The starting design is an 81-residue minibinder that lays two helices against the helices of a DUF904 domain-containing protein from Variovorax guangxiensis. All structures and binding effects described here are inferred by computation, not observed.

Target sequence: MSTVPAAGRHDMETLATLLAALDELETRIEKMDRMTCLLMAQIEPAKQLPLREDQVALELAHMTLATLRKTRRMLLARIEEMRGNVG

Starting design: MDELDELIDELEEILRDMIRVANRKLRVLFADRGMPADFTDDIDDDPDDDEGEVLALVILKFGAAAIQELIDFLREQRRRR

Computed backbone of the complex, before any changes:
Amino acid sequence: MSTVPAAGRHDMETLATLLAALDELETRIEKMDRMTCLLMAQIEPAKQLPLREDQVALELAHMTLATLRKTRRMLLARIEEMRGNVG
Amino acid sequence: MDELDELIDELEEILRDMIRVANRKLRVLFADRGMPADFTDDIDDDPDDDEGEVLALVILKFGAAAIQELIDFLREQRRRR
Repeated sequence: MSTVPAAGRHDMETLATLLAALDELETRIEKMDRMTCLLMAQIEPAKQLPLREDQVALELAHMTLATLRKTRRMLLARIEEMRGNVG
Repeated sequence: MDELDELIDELEEILRDMIRVANRKLRVLFADRGMPADFTDDIDDDPDDDEGEVLALVILKFGAAAIQELIDFLREQRRRR
């Protein structure tokens, strides 16, 4: 009978690695979200026409945040898959 | 077949796509200034004092660095095996 514990340990180590990656990614998302909020706060109160530079900065901030959130979804999907293998 | 290898490949694709789109947007921004618009992953500590025009680049560098650090972390974990 083939042993499952060794494969189970490898999957547990992979799961722990993914959880650590997720924790770090959550920190990065929080920082990016804060940077985006600060940028919007600087532009809105000024009541001036948005400069092209401000428009590009906002577009890049939203794109980057969306990309990090997509990465989070990928990590969560992999974590769920690994939990099924371990379980 | 390695779950980490697949994740790393997907992250690298995401990073390349993000940089390509950002370079397109930055090229438009820098067209009037004469500065090179190509984004690099070489993060200087002060690329001329983080002025307003640099904010867009700082944002992009932060996002790219976050993804690159995930890639590096996953590769380090794989190597330790």

The binder's first helix follows the target from M82 to E53, with salt bridges from binder E10 to target R78 and binder K25 to target E59. On the second helix, binder I59 and F62 meet target M32, E69 pairs with target R28, and F73 lies near target A21. Every mutation below is in the binder, and each mutant is compared with the current lead, initially this design.

The short version for I43L with R81Q: likely better binding. Loop position 43 makes no lasting contact in either form. At the C-terminus, R81 grazes target H10 and T14, while Q81 also brushes E13 and T17. Such light contacts explain little and neither mutation can be singled out, but both are carried forward.

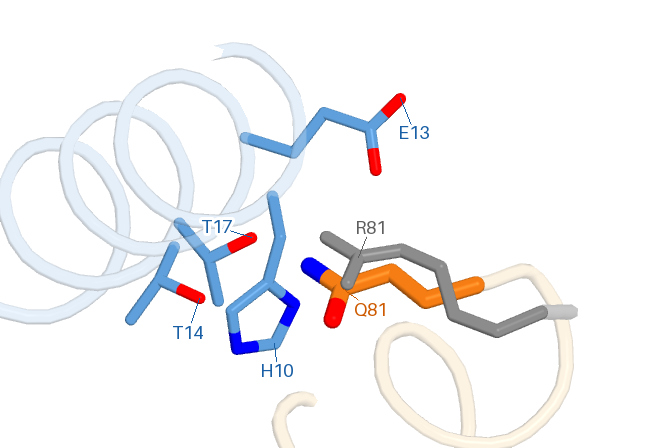
R81Q near target H10, E13, T14 and T17, with the old side chain gray, the new one orange and target residues blue. These views use one predicted model apiece and draw its polar contacts as dashes; the text counts only contacts that most of the models share.

Applied together, E10K and I59V are predicted to be detrimental to binding. K10 still touches target M74 but replaces a salt bridge with a positive charge beside target R78. The smaller V59 keeps target L60 and A61 and loses M32. Either could contribute, and the pair is dropped.

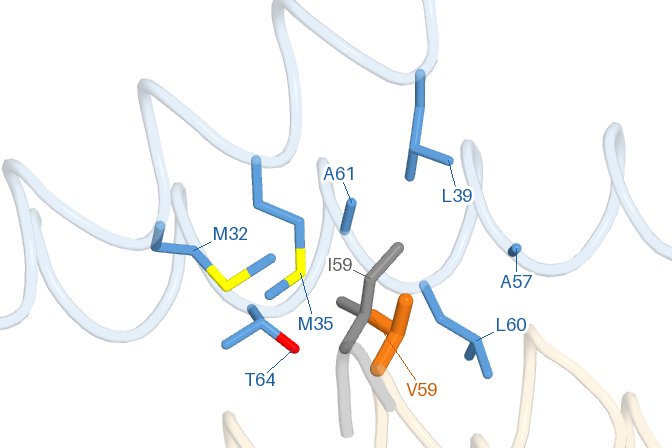
I59V among target M32, A57, L60 and A61.

The I14H mutant's affinity probably sinks far below the current lead's. On the first helix, I14 rests against target M74; histidine instead touches target T67 and K70 and hydrogen-bonds to the T67 backbone. In this setting, that bond may not repay the lost hydrophobic contact. The lead stands.

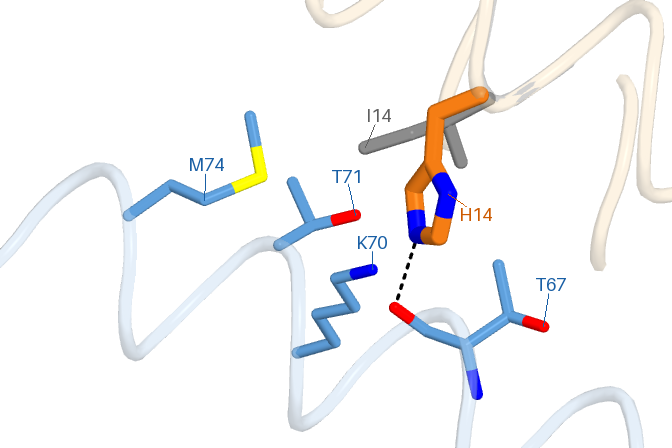
I14H beside target T67, K70, T71 and M74.

Combining V58I and E69D makes predicted binding much weaker. V58 has no persistent target contact, whereas E69 bridges to target R28. A shorter aspartate might struggle to reach it, but the mutant has no reliable modelled placement, so the cause is uncertain. Neither mutation is kept.

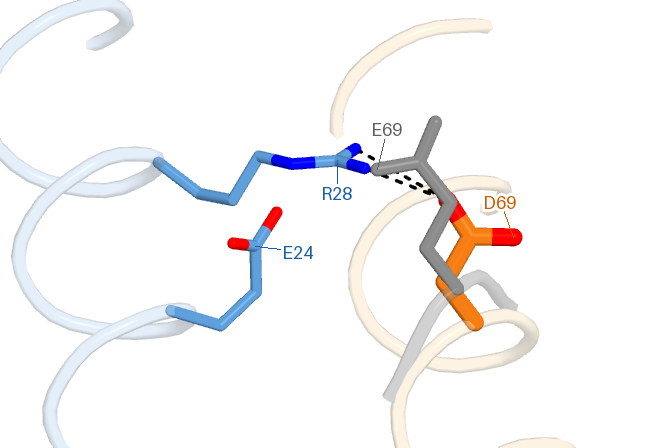
E69D with target E24 and R28.

Following A22N and I59V, the binder is expected to hold the target less tightly. N22 skims target L60 and M63 as alanine does, and V59 this time retains M32. Binder V21 and R33 lose contact with target M63 and E53, respectively, hinting at a subtle change in fit. This pair is also set aside.

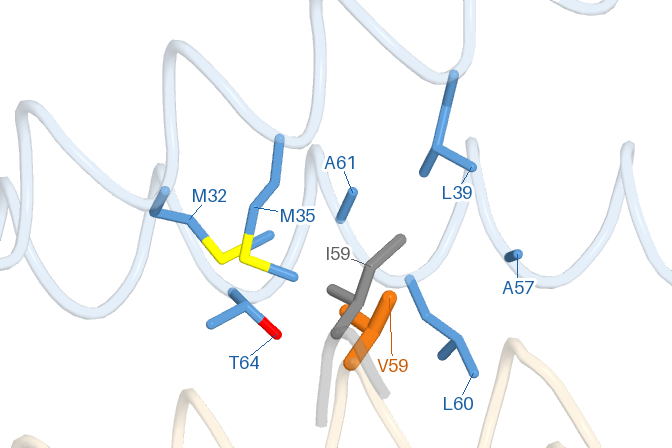
I59V with target M32, L60, A61 and their neighbours.

In a word, the prediction for L60V is "better". The binder's leucine, on the second helix, never settles against the target, but valine contacts the target's own L60, as binder K25 now does too. The smaller side chain may let the helices nest more closely. This becomes the current lead.

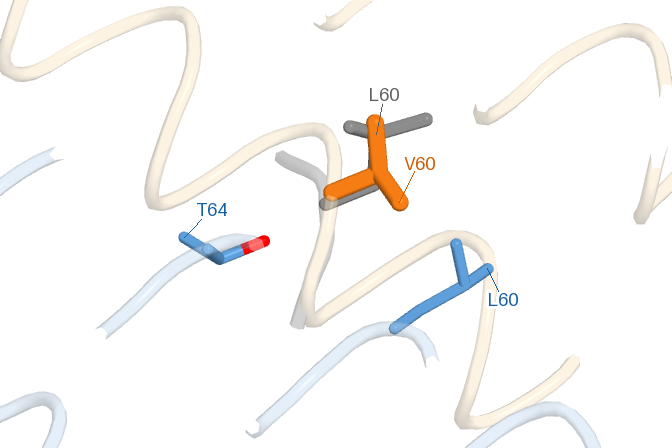
Binder L60V beside target L60 and T64.

The short version for F73Y: binding likely improves. Both rings lie against target T17 and A21, and tyrosine gives up A20. Its hydroxyl may suit this partly polar end of the interface, but no new hydrogen bond appears to explain the gain. Y73 is carried forward.

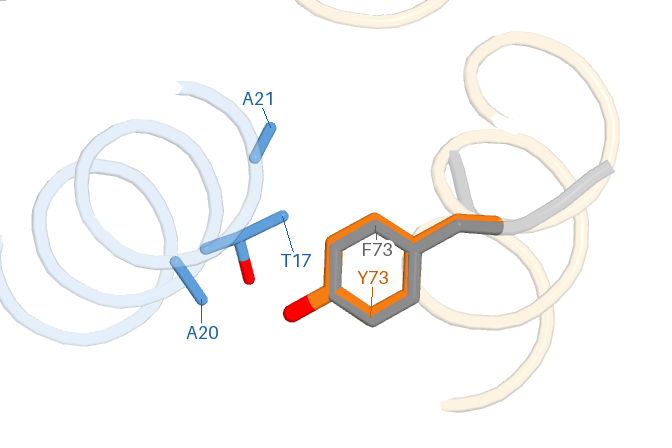
F73Y against target T17, A20 and A21.

Applied to this lead, V21E is predicted to be neutral. Valine on the first helix leans on target M63, which glutamate only grazes. That hydrophobic contact seems to matter little by itself, and the lead keeps valine.

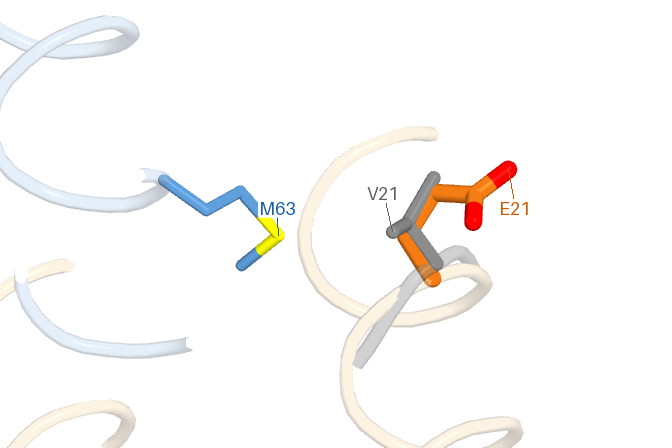
V21E next to target M63.

The F30A mutant's affinity probably stays level with the current lead's. Neither side chain at this first-helix position engages the target, which fits the ring being dispensable for binding. F30 stays.

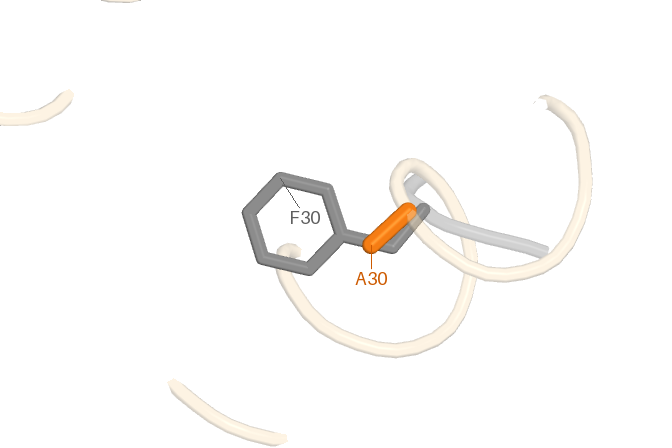
F30A, with no target residue close enough to be drawn.

Together, I14H, M18Y and D32E make computed binding stronger. H14 keeps isoleucine's contacts with target K70 and M74, adds T67 and T71, and hydrogen-bonds to T71 and the T67 backbone. Y18 covers target M63, T64 and T67 as methionine does, adding a hydrogen bond to T64. E32 loses the salt bridge to target R52.

Histidine fares badly alone in the earlier lead, where it reaches neither T71 nor M74, so its value appears to depend on its surroundings, perhaps including Y18. All three mutations enter the lead, with the credit unresolved.

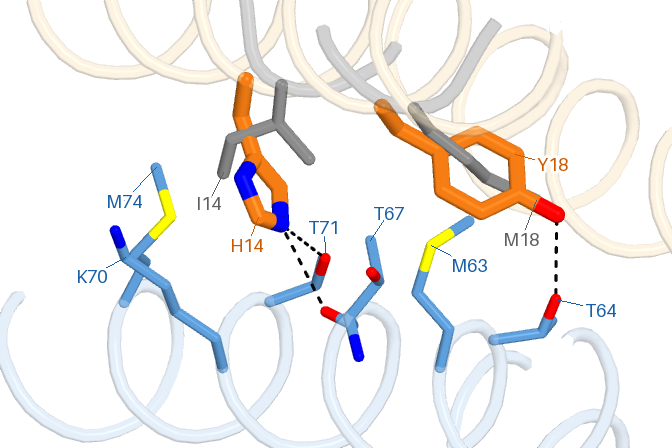
I14H and M18Y along target M63, T64, T67, K70, T71 and M74.

Following Y18Q, the binder is expected to grip less tightly. Glutamine retains target T67 but loses M63 and T64, hydrogen bond included. Polarity alone seems insufficient here: tyrosine offers a broad ring as well as a hydroxyl. Y18 remains.

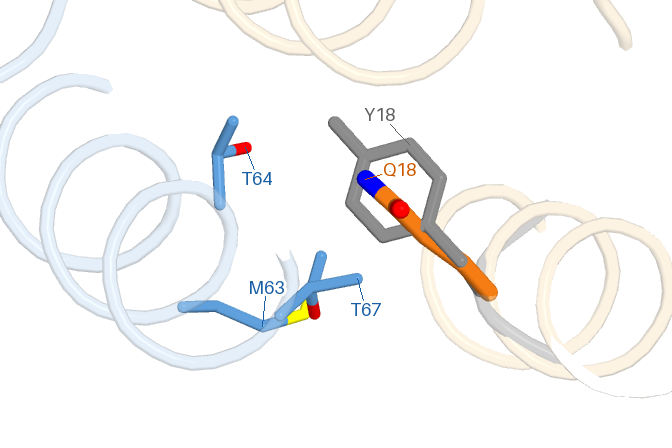
Y18Q facing target M63, T64 and T67.

One word sums up the forecast for A56H, F62W and A66E on the second helix: worse. H56 extends beyond target A57 to hydrogen-bond with the E53 backbone, W62 trades target K31 for L68, and E66 adds a salt bridge to target R28. Meanwhile, binder L55, I59 and I67 lose target L39, M32 and L68, respectively. The added bulk may disturb the existing packing, and none of the three is kept.

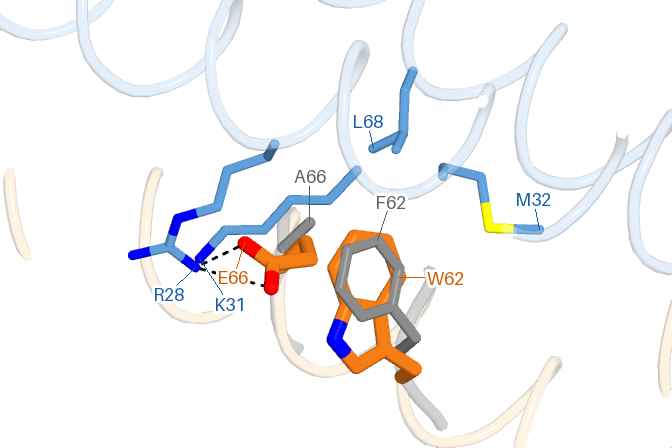
F62W and A66E near target R28, K31, M32 and L68.

The short version for V54E: likely no change. Valine, in the loop before the second helix, touches target E53, while glutamate makes only glancing contact. This peripheral site seems to tolerate even a like charge, and the lead is unchanged.

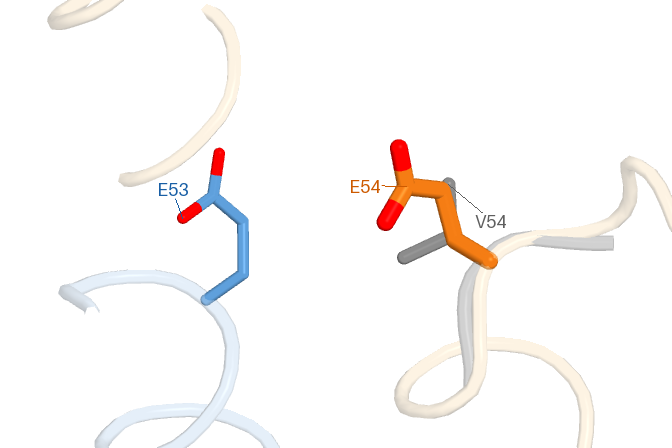
V54E beside target E53.

Applied to this binder, G63S is predicted to be highly detrimental. Glycine on the second helix lightly touches target T64 and L68. Serine hydrogen-bonds to T64, but binder Y18 loses its packing against that residue. Even a small side chain may crowd this spot, so glycine stays.

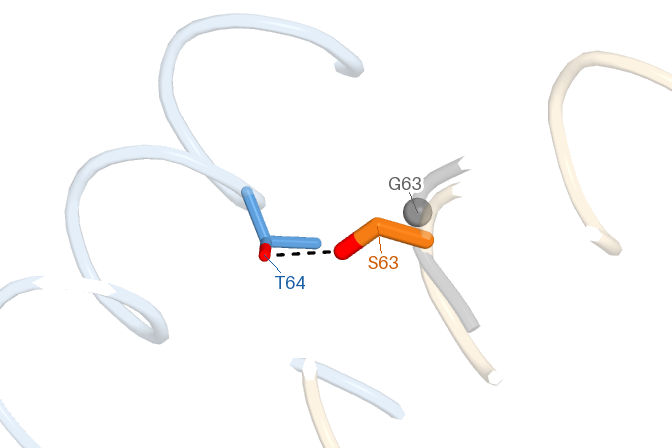
G63S next to target T64.

The affinity of the single mutant I59V probably matches the current lead's. Valine loses target A57 but holds M32, L60 and A61. This points toward E10K and A22N as the liabilities in the earlier pairs, although the lead has changed since then. I59 is retained.

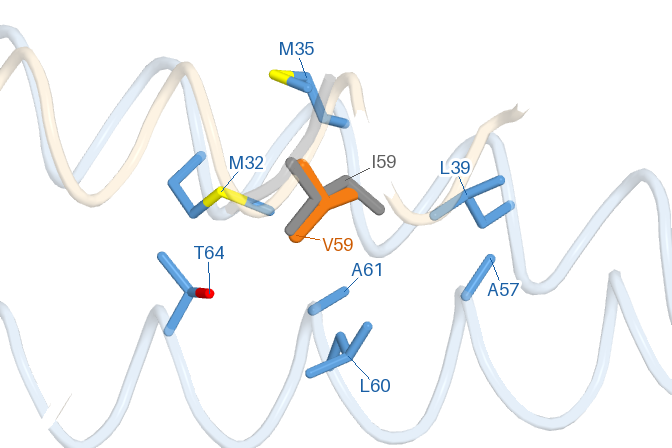
I59V surrounded by target M32, A57, L60 and A61.

E32H makes modelled binding no different. Near the end of the first helix, glutamate just brushes target R52, whereas histidine rests against it and forms a hydrogen bond. A bond at this edge may be worth little when water competes for it. The lead keeps E32.

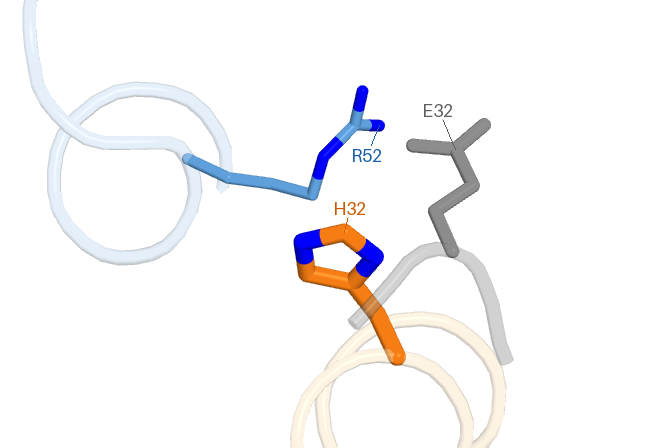
E32H beside target R52.

Following A22V, L55N and I59S, the binder is expected to bind far less tightly. V22 loses alanine's faint contacts with target L60 and M63. N55 gives up target L39, A57 and a backbone hydrogen bond to E53, and S59 touches only target M35. The binder shifts, and its first helix loses contacts with target L60 and M63. Replacing two hydrophobic anchors with polar residues is a plausible cause, though A22V may contribute. The mutant is discarded.

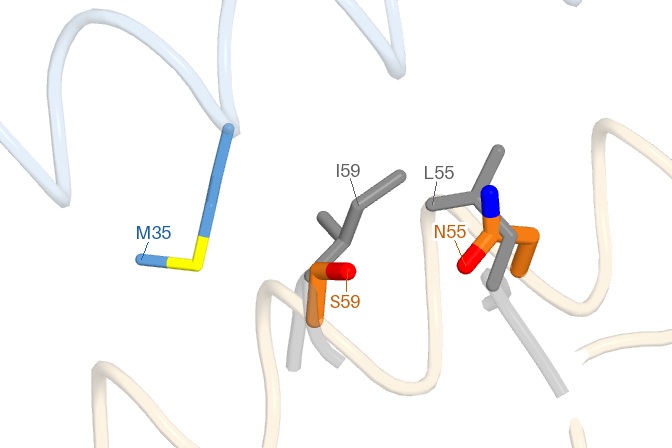
I59S and L55N with target M35, the old binder laid onto the new pose.

The best design overall carries I14H, M18Y, D32E, I43L, L60V, F73Y and R81Q. It is predicted to bind far better than the starting design, with a confidently modelled interface.

Final design: MDELDELIDELEEHLRDYIRVANRKLRVLFAERGMPADFTDDLDDDPDDDEGEVLALVIVKFGAAAIQELIDYLREQRRRQ

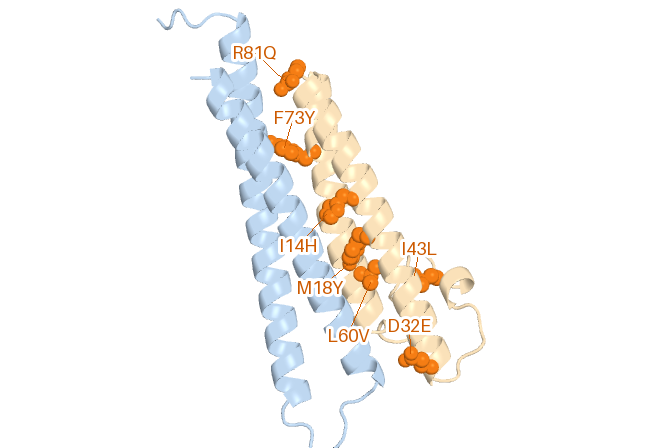
The final complex, with the target pale blue, the binder pale orange and side chains that differ from the start as orange spheres.

Against this target, the predictions favor a snug hydrophobic core: binder L55 against target L39 and A57, isoleucine or valine at 59 against target M32, L60 and A61, a compact valine at 60, and glycine at 63. Along the target's T64, T67 and T71, they favor rings that both pack and hydrogen-bond, namely Y18 and, in its company, H14. Tyrosine is also preferred at 73. Binder E10 and E69 are best left to pair with target R78 and R28, though neither is tested alone, while positions 21, 30, 32 and 54 tolerate the substitutions tried.

The predictions argue against serine at 63, glutamine at 18, polar residues at 55 and 59 together, and enlarging 56, 62 and 66 at once. A new hydrogen bond or salt bridge is favored only where the surrounding fit is largely preserved.